The target is large ribosomal subunit protein mL53 from Saccharomycetales, or possibly one domain of it.

Target sequence: MITKYFTSAIVRMPPAGHAAKLARVFLAQIPPRQRTDIDVQFKLLNPTETAVPEIKVKFKDGTLLDVDPLTTSTREMVETFDRHSRKLQVEDALKE

Starting nanobody, numbered sequentially along the chain: EVQLVESGGGLVQAGGSLRLSCVASGITLGGHLIAWYRQPPGNERDWVATIVDGYAFEADSVKGRFTVSRDNAKNTLYLQMNSLEPEDTATYYCWDDQHMIWGQGTLVTVSS

Predicted starting complex, target first:
Amino acid sequence: MITKYFTSAIVRMPPAGHAAKLARVFLAQIPPRQRTDIDVQFKLLNPTETAVPEIKVKFKDGTLLDVDPLTTSTREMVETFDRHSRKLQVEDALKE
Amino acid sequence: EVQLVESGGGLVQAGGSLRLSCVASGITLGGHLIAWYRQPPGNERDWVATIVDGYAFEADSVKGRFTVSRDNAKNTLYLQMNSLEPEDTATYYCWDDQHMIWGQGTLVTVSS
Repeated sequence: MITKYFTSAIVRMPPAGHAAKLARVFLAQIPPRQRTDIDVQFKLLNPTETAVPEIKVKFKDGTLLDVDPLTTSTREMVETFDRHSRKLQVEDALKE
Repeated sequence: EVQLVESGGGLVQAGGSLRLSCVASGITLGGHLIAWYRQPPGNERDWVATIVDGYAFEADSVKGRFTVSRDNAKNTLYLQMNSLEPEDTATYYCWDDQHMIWGQGTLVTVSS
């Protein structure tokens, strides 16, 4: 997962299930040296909460992208965020 | 057998500090999400703080006052609670996501 162009992320993680595993994978793919550069707003949902799980990323260009943690595979999540990161990577290269 | 045992609760005056401990046995903390929750009297359990893959997260209501940390050698999760308020009065629990278990809880009472 290309995280160079992330500025913040929202992670609302349920206590168990597919969405919980996906949220853990998302956080694990942020390199340690970038953990202070990305403002991660984290909440662990209660078992009885009605709030919907969420993974949302804000990019350096102000773009907001999200995935549905209940239905999105790890591969789909990585591809979704990488598509925008690659666009920004190309734009950076063209500027200089 | 997998167990979580909380300790360090008690009666403290407002503005005081406590350090809670959660000792895990039968599991290794490094591969699991272990979280602090609290249950105020007559209310639901609420998330307080956790460590996820080396990240420490604290709920907004306690951010800047509470600090979660982990000692993998002692298989122990800590909650340092500073600037305690009467609203922090609750039974504090550990939760392990992989085995879906709770500890027995430790009572914290903050008097004004």

All structures and outcomes here were computed rather than measured, with each edit judged by how a predictive model rated the interface.

The first variant changed Y to V at position 55, in the binder's CDR2, where the tyrosine lay against target R35. The edit was predicted to be neutral, and the starting design remained the running best. Valine also reached R35, which suggested that a smaller side chain could supply this contact.

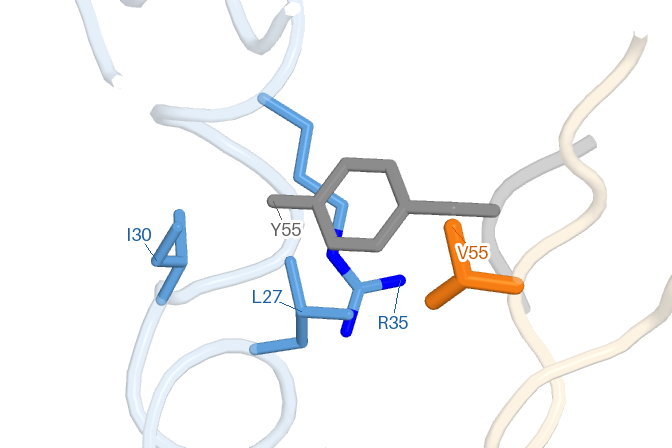
Y to V at position 55 near target L27, I30 and R35, with the old side chain gray, the new one orange and the target's residues blue. Each close-up shows one of several predicted models, with close polar atoms joined by dashes; the text goes by what most predictions agree on, which may be fewer bonds.

Next came E to Y at position 58, a CDR2 site with no persistent contact with the target. The variant ranked about level with the running best and was not kept. Tyrosine found no partner either, so trading a charge for a ring added nothing visible to the interface.

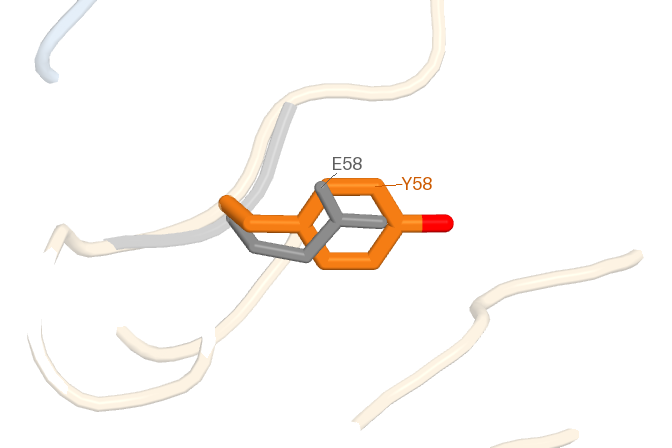
E to Y at position 58, with no target residue close enough to be drawn.

Two CDR2 edits were then combined: V to I at position 52 and F to G at position 57. The valine had touched target L27 and F42, and the phenylalanine had covered L27, V40 and F42. Predicted affinity fell sharply, and the pair was discarded. The binder could no longer be placed reliably. Glycine has no side chain to cover a hydrophobic patch, which was a plausible cause, but the two edits were not separated.

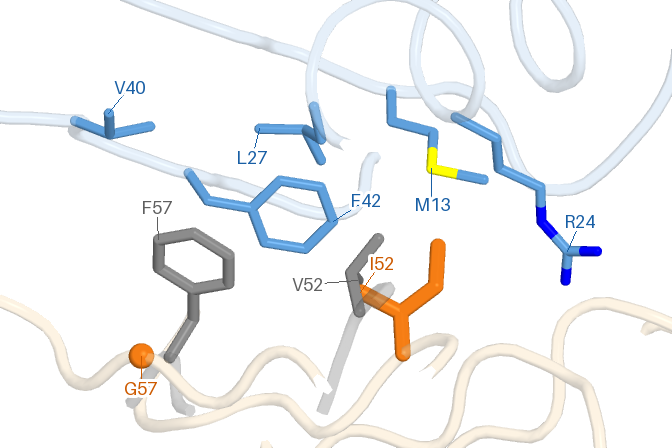
V to I at position 52 and F to G at position 57, with target M13, R24, L27, V40 and F42.

In CDR1, L to K at position 33 replaced a leucine that rested against target M13 and L44. This variant ranked far lower and was dropped. It had no dependable binding pose, probably because burying lysine's charge among nonpolar side chains costs the water that normally surrounds it.

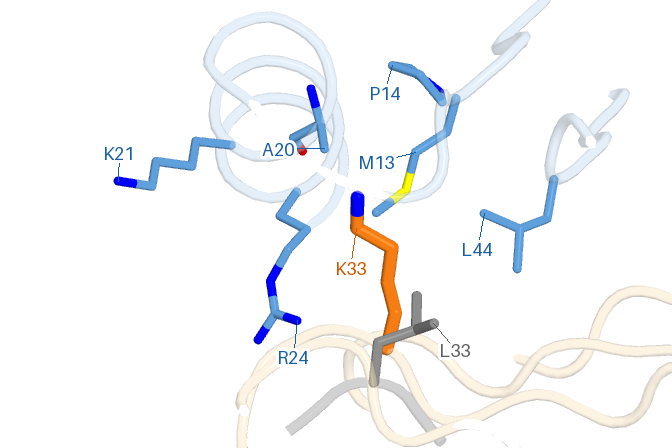
L to K at position 33, laid onto the earlier design's pose, with target M13, R24 and L44 among the residues drawn.

The edit F to N at position 57 acted alone on the ring that covered target L27, V40 and F42. It was predicted to be strongly deleterious, so phenylalanine stayed. The binder's placement became uncertain. Asparagine is short and polar, and presumably could not reproduce the ring's close fit to this nonpolar surface.

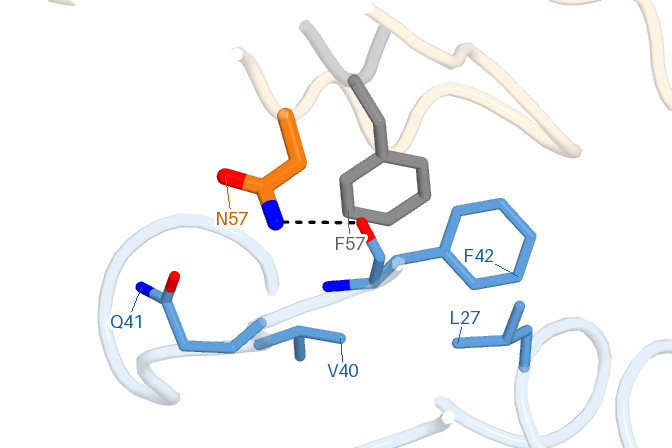
F to N at position 57, with target L27, V40, Q41 and F42.

With Y to Q at position 55, a flexible amide replaced the ring beside target R35. Predicted affinity held about steady, and the running best stood. Glutamine kept the contact and added a hydrogen bond to R35. Such a bond may gain little if it merely replaces bonds to water.

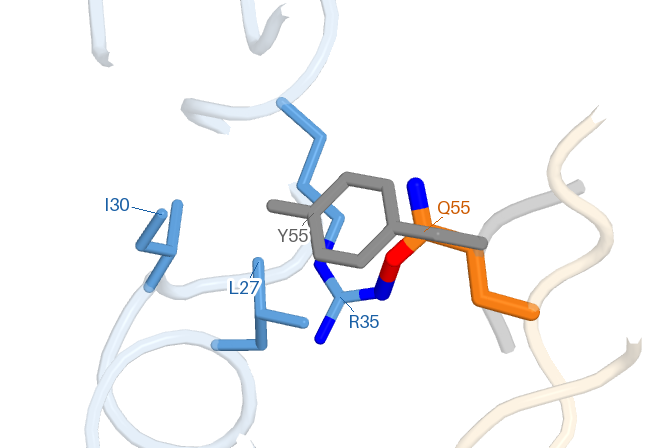
Y to Q at position 55, with target L27, I30 and R35.

Another variant made the edit F to V at position 57, again at the contact with target L27, V40 and F42. It ranked far below the running best and was set aside. No reliable pose emerged. Hydrophobicity alone was evidently not enough, and the reach and flat shape of the ring probably mattered too.

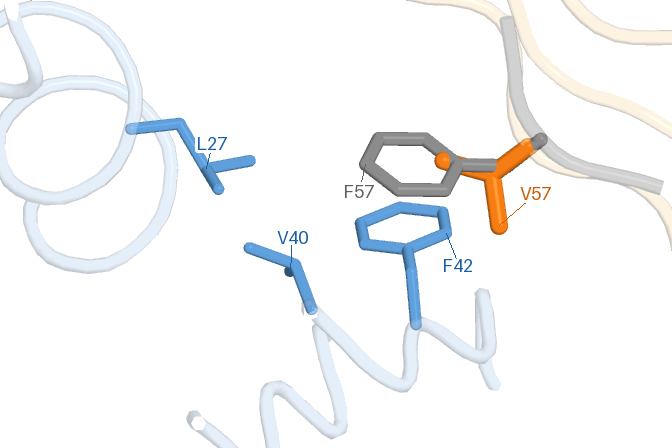
F to V at position 57, laid onto the earlier design's pose, with target L27, V40 and F42.

The binder's CDR1 then received A to I at position 35, where alanine only grazed target L44. Predicted affinity dropped steeply, and alanine was retained. The complex could not be modelled with confidence. A branched side chain may have crowded the interface or neighbouring binder residues, since a faint contact need not mean spare room.

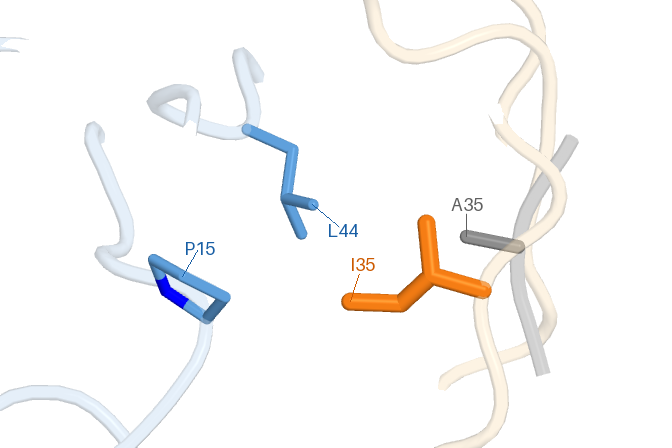
A to I at position 35, with target P15 and L44.

In CDR3, M to E at position 100 replaced a methionine that brushed target A16. The edit was predicted to be beneficial, and this variant became the running best. Glutamate made fuller contact with A16, in a target loop. It formed no salt bridge, so the gain may have come from better fit or from placing a polar group at a partly exposed site.

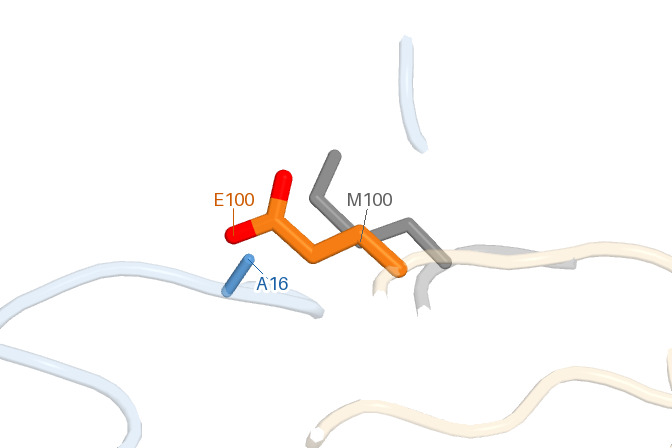
M to E at position 100, with target A16.

The next variant paired V to F at position 52 with Y to W at position 55. In the running best, binder V52 touched target R24, L27 and F42, while Y55 touched L27 and R35. Predicted affinity rose, and both edits were carried forward.

Binder F52 now lay against target R24, L27 and A28, leaving F42. Binder W55 spread across L27, I30, R35 and V40 and hydrogen-bonded to the backbone of L27. Nearby, binder L33 exchanged target L44 for R24, and binder Y37 lost target P47. The larger rings probably covered the surface around L27 more fully, though neither edit could be credited alone.

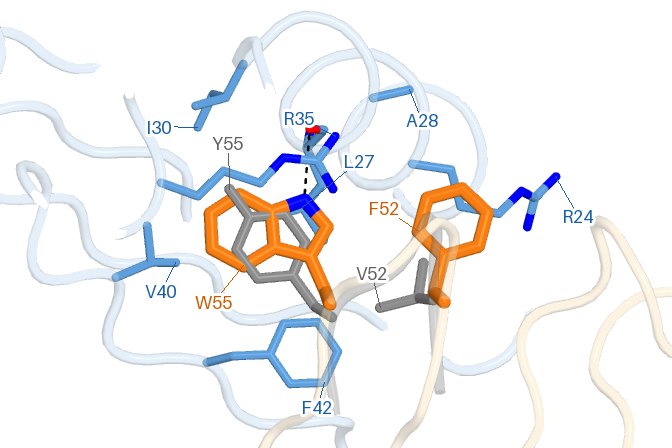
V to F at position 52 and Y to W at position 55, with target R24, L27, A28, I30, R35, V40 and F42.

The edit Q to E at position 98 altered a CDR3 residue that had no lasting contact with the target. The ranking was essentially unchanged, and glutamine stayed. Glutamate made no steady contact either, so the added charge apparently found no partner.

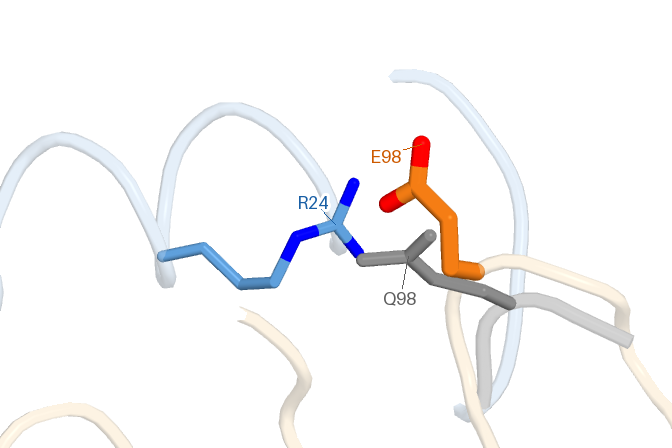
Q to E at position 98, with target R24.

Then G to D at position 30, in CDR1, was combined with E to Y at position 58. Neither original residue engaged the target consistently. The variant ranked higher and took over as the running best. The new side chains also made no steady contact, although binder Y37 regained target P47. The contacts did not clearly explain the gain. The edit at 58 had been neutral in the starting design, which hinted at a role for D30, but D30 was never tested alone.

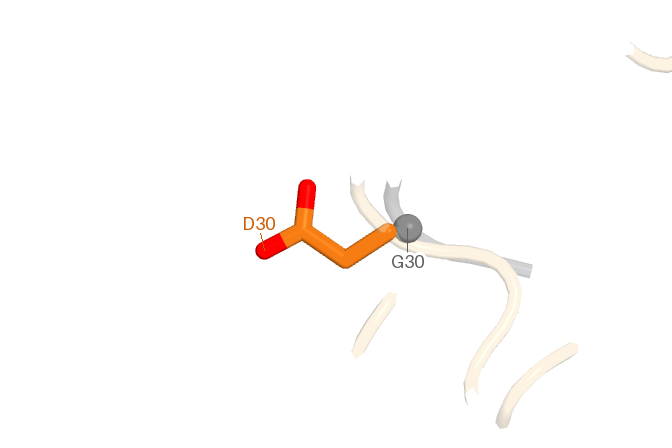
G to D at position 30, with no target residue close enough to be drawn.

The edit F to Y at position 57 added a hydroxyl to the ring lying on target L27, V40 and F42. It was predicted to be highly deleterious and was not adopted. Tyrosine retained only F42. Binder W55 lost both its packing and its hydrogen bond with target L27, and binder L33 lost target R24. The nonpolar site seemed to have no place for the hydroxyl, and the disturbance spread to neighbouring contacts.

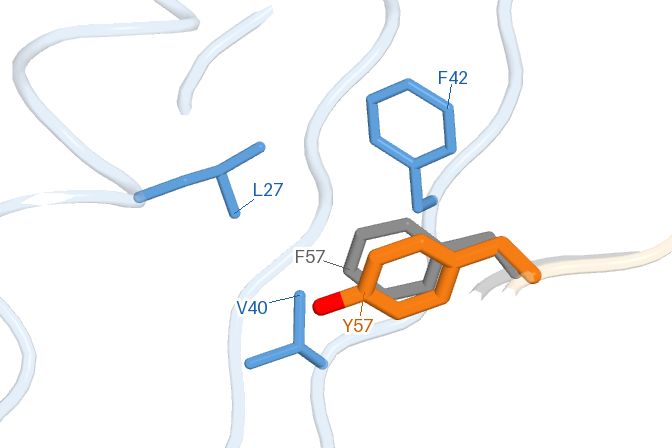
F to Y at position 57, with target L27, V40 and F42.

Elsewhere in CDR2, G to A at position 54 replaced a glycine in marginal contact with target R35. Predicted affinity fell, so glycine was kept. Alanine touched R35 just as lightly, but binder D53 lost its backbone hydrogen bond to that residue. Glycine permits backbone angles that alanine disfavors, and the loop may have needed them to position D53.

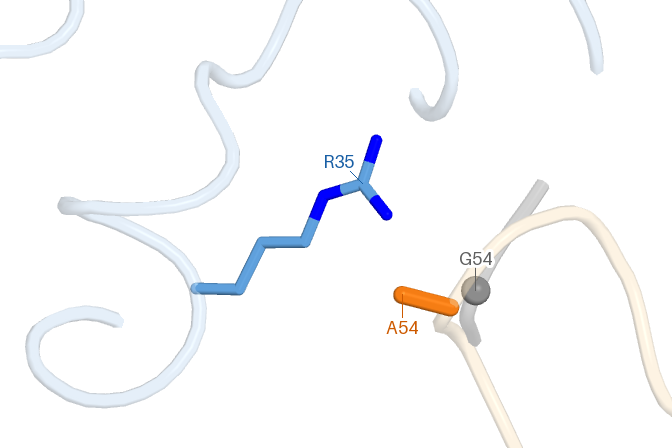
G to A at position 54, with target R35.

The following variant made the edit H to A at position 99, a CDR3 site without a stable target contact. It ranked above the running best and replaced it. Alanine made no steady contact itself, but binder W95 gained a hydrogen bond to the backbone of target P15. The effect was probably indirect, with the smaller residue allowing the loop to settle differently.

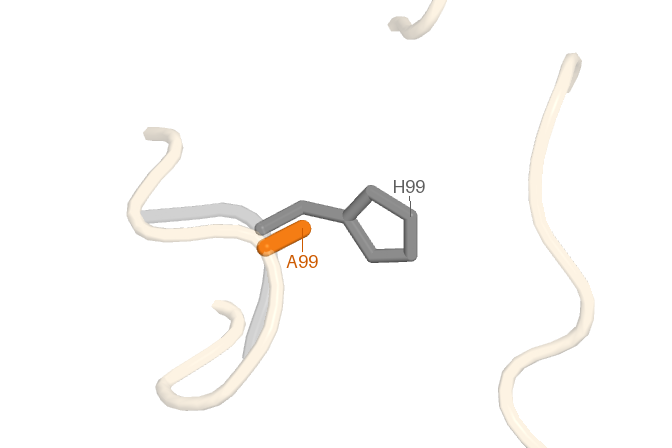
H to A at position 99, with no target residue close enough to be drawn.

Also in CDR3, D to V at position 97 removed an aspartate that touched target M13 and R24 and formed a salt bridge with R24. The edit was predicted to be neutral and was not carried forward. Valine kept only M13. Either the salt bridge contributed little, or a more hydrophobic contact with M13 offset its loss.

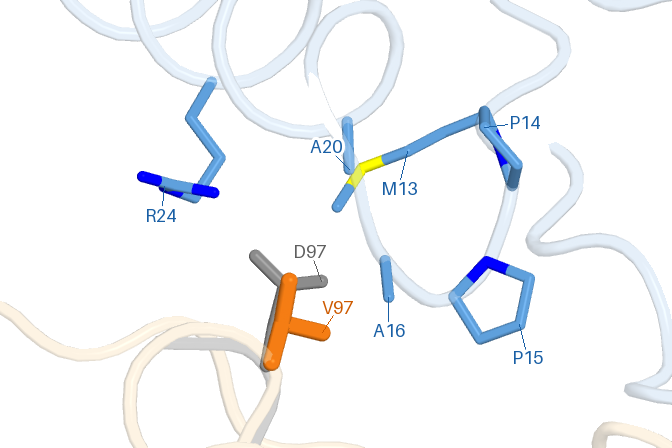
D to V at position 97, with target M13, P14, P15, A16, A20 and R24.

One variant joined F to D at position 57 with Q to E at position 98. The phenylalanine covered target L27, V40 and F42, and the glutamine by now touched target R24. Predicted affinity fell a long way, and neither edit was kept. No trustworthy pose remained. A carboxylate on the hydrophobic patch was the likelier cause, given the other substitutions at 57. The edit at 98 had been neutral earlier, though that was before Q98 reached R24.

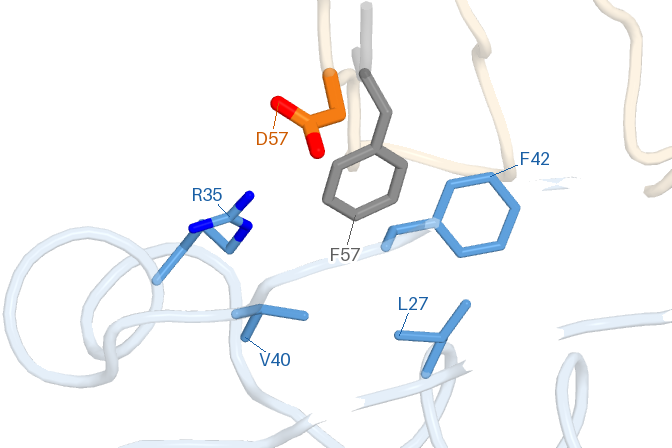
F to D at position 57, with target L27, R35, V40 and F42.

In another pairing, D to E at position 53 accompanied F to Y at position 57. The aspartate held target R35 through a backbone hydrogen bond and a salt bridge, while the phenylalanine sat on L27, V40 and F42. The variant ranked much lower, leaving the running best in place.

Binder E53 kept the backbone bond but lost the salt bridge, and Y57 lost target L27. Binder R45 also lost its backbone hydrogen bond to target N46, and binder E100 left target A16. Tyrosine at 57 had already been highly deleterious alone, so the effect of E53 could not be judged.

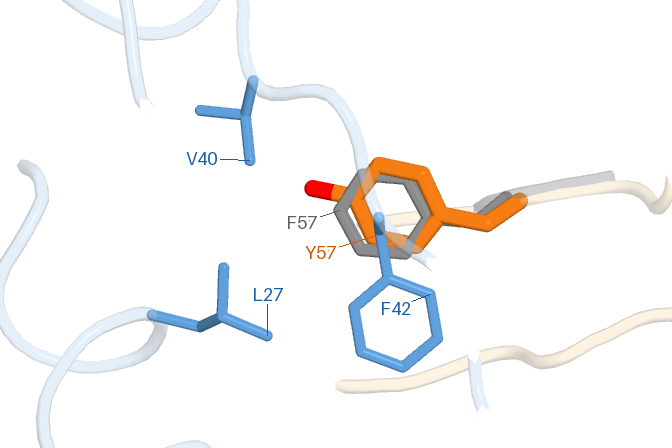
F to Y at position 57, with target L27, V40 and F42.

The best design overall was the variant that introduced A99. It carried G to D at position 30, V to F at position 52, Y to W at position 55, E to Y at position 58, H to A at position 99 and M to E at position 100. It ranked far higher than the starting design, and its interface was predicted with confidence.

Final sequence: EVQLVESGGGLVQAGGSLRLSCVASGITLDGHLIAWYRQPPGNERDWVATIFDGWAFYADSVKGRFTVSRDNAKNTLYLQMNSLEPEDTATYYCWDDQAEIWGQGTLVTVSS

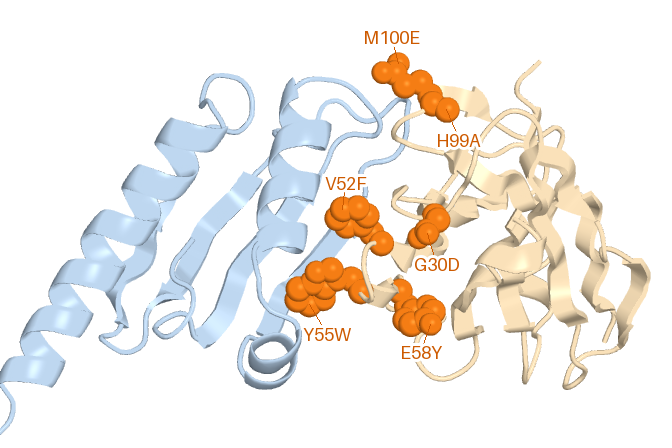
The whole final complex, with the target pale blue, the binder pale orange and the side chains that differ from the start as orange spheres.

The predictions favored, above all, close aromatic coverage of the target's hydrophobic patch at L27, V40 and F42. Binder position 57 needed phenylalanine, as every replacement tried, even tyrosine, ranked far lower. Beside it, F52 and W55 were favored as a pair, extending coverage to target A28 and I30. Binder position 33 was better served by a nonpolar leucine against target M13 than by lysine.

In CDR3, the predictions favored a small residue at 99 and glutamate at 100, with W95 and E100 meeting the target's loop at P15 and A16. The salt bridge from binder D97 to target R24 was replaceable. Binder D30 and Y58 were favored together, for no clear structural reason. Binder framework residues Y37, E44 to W47 and W102 met the target's stretch from F42 to T48, but were never varied, so their preferences remained unknown.

The changes to avoid, by these predictions, were a smaller or more polar side chain at binder position 57, a positive charge at 33, added bulk at 35 and loss of the glycine at 54.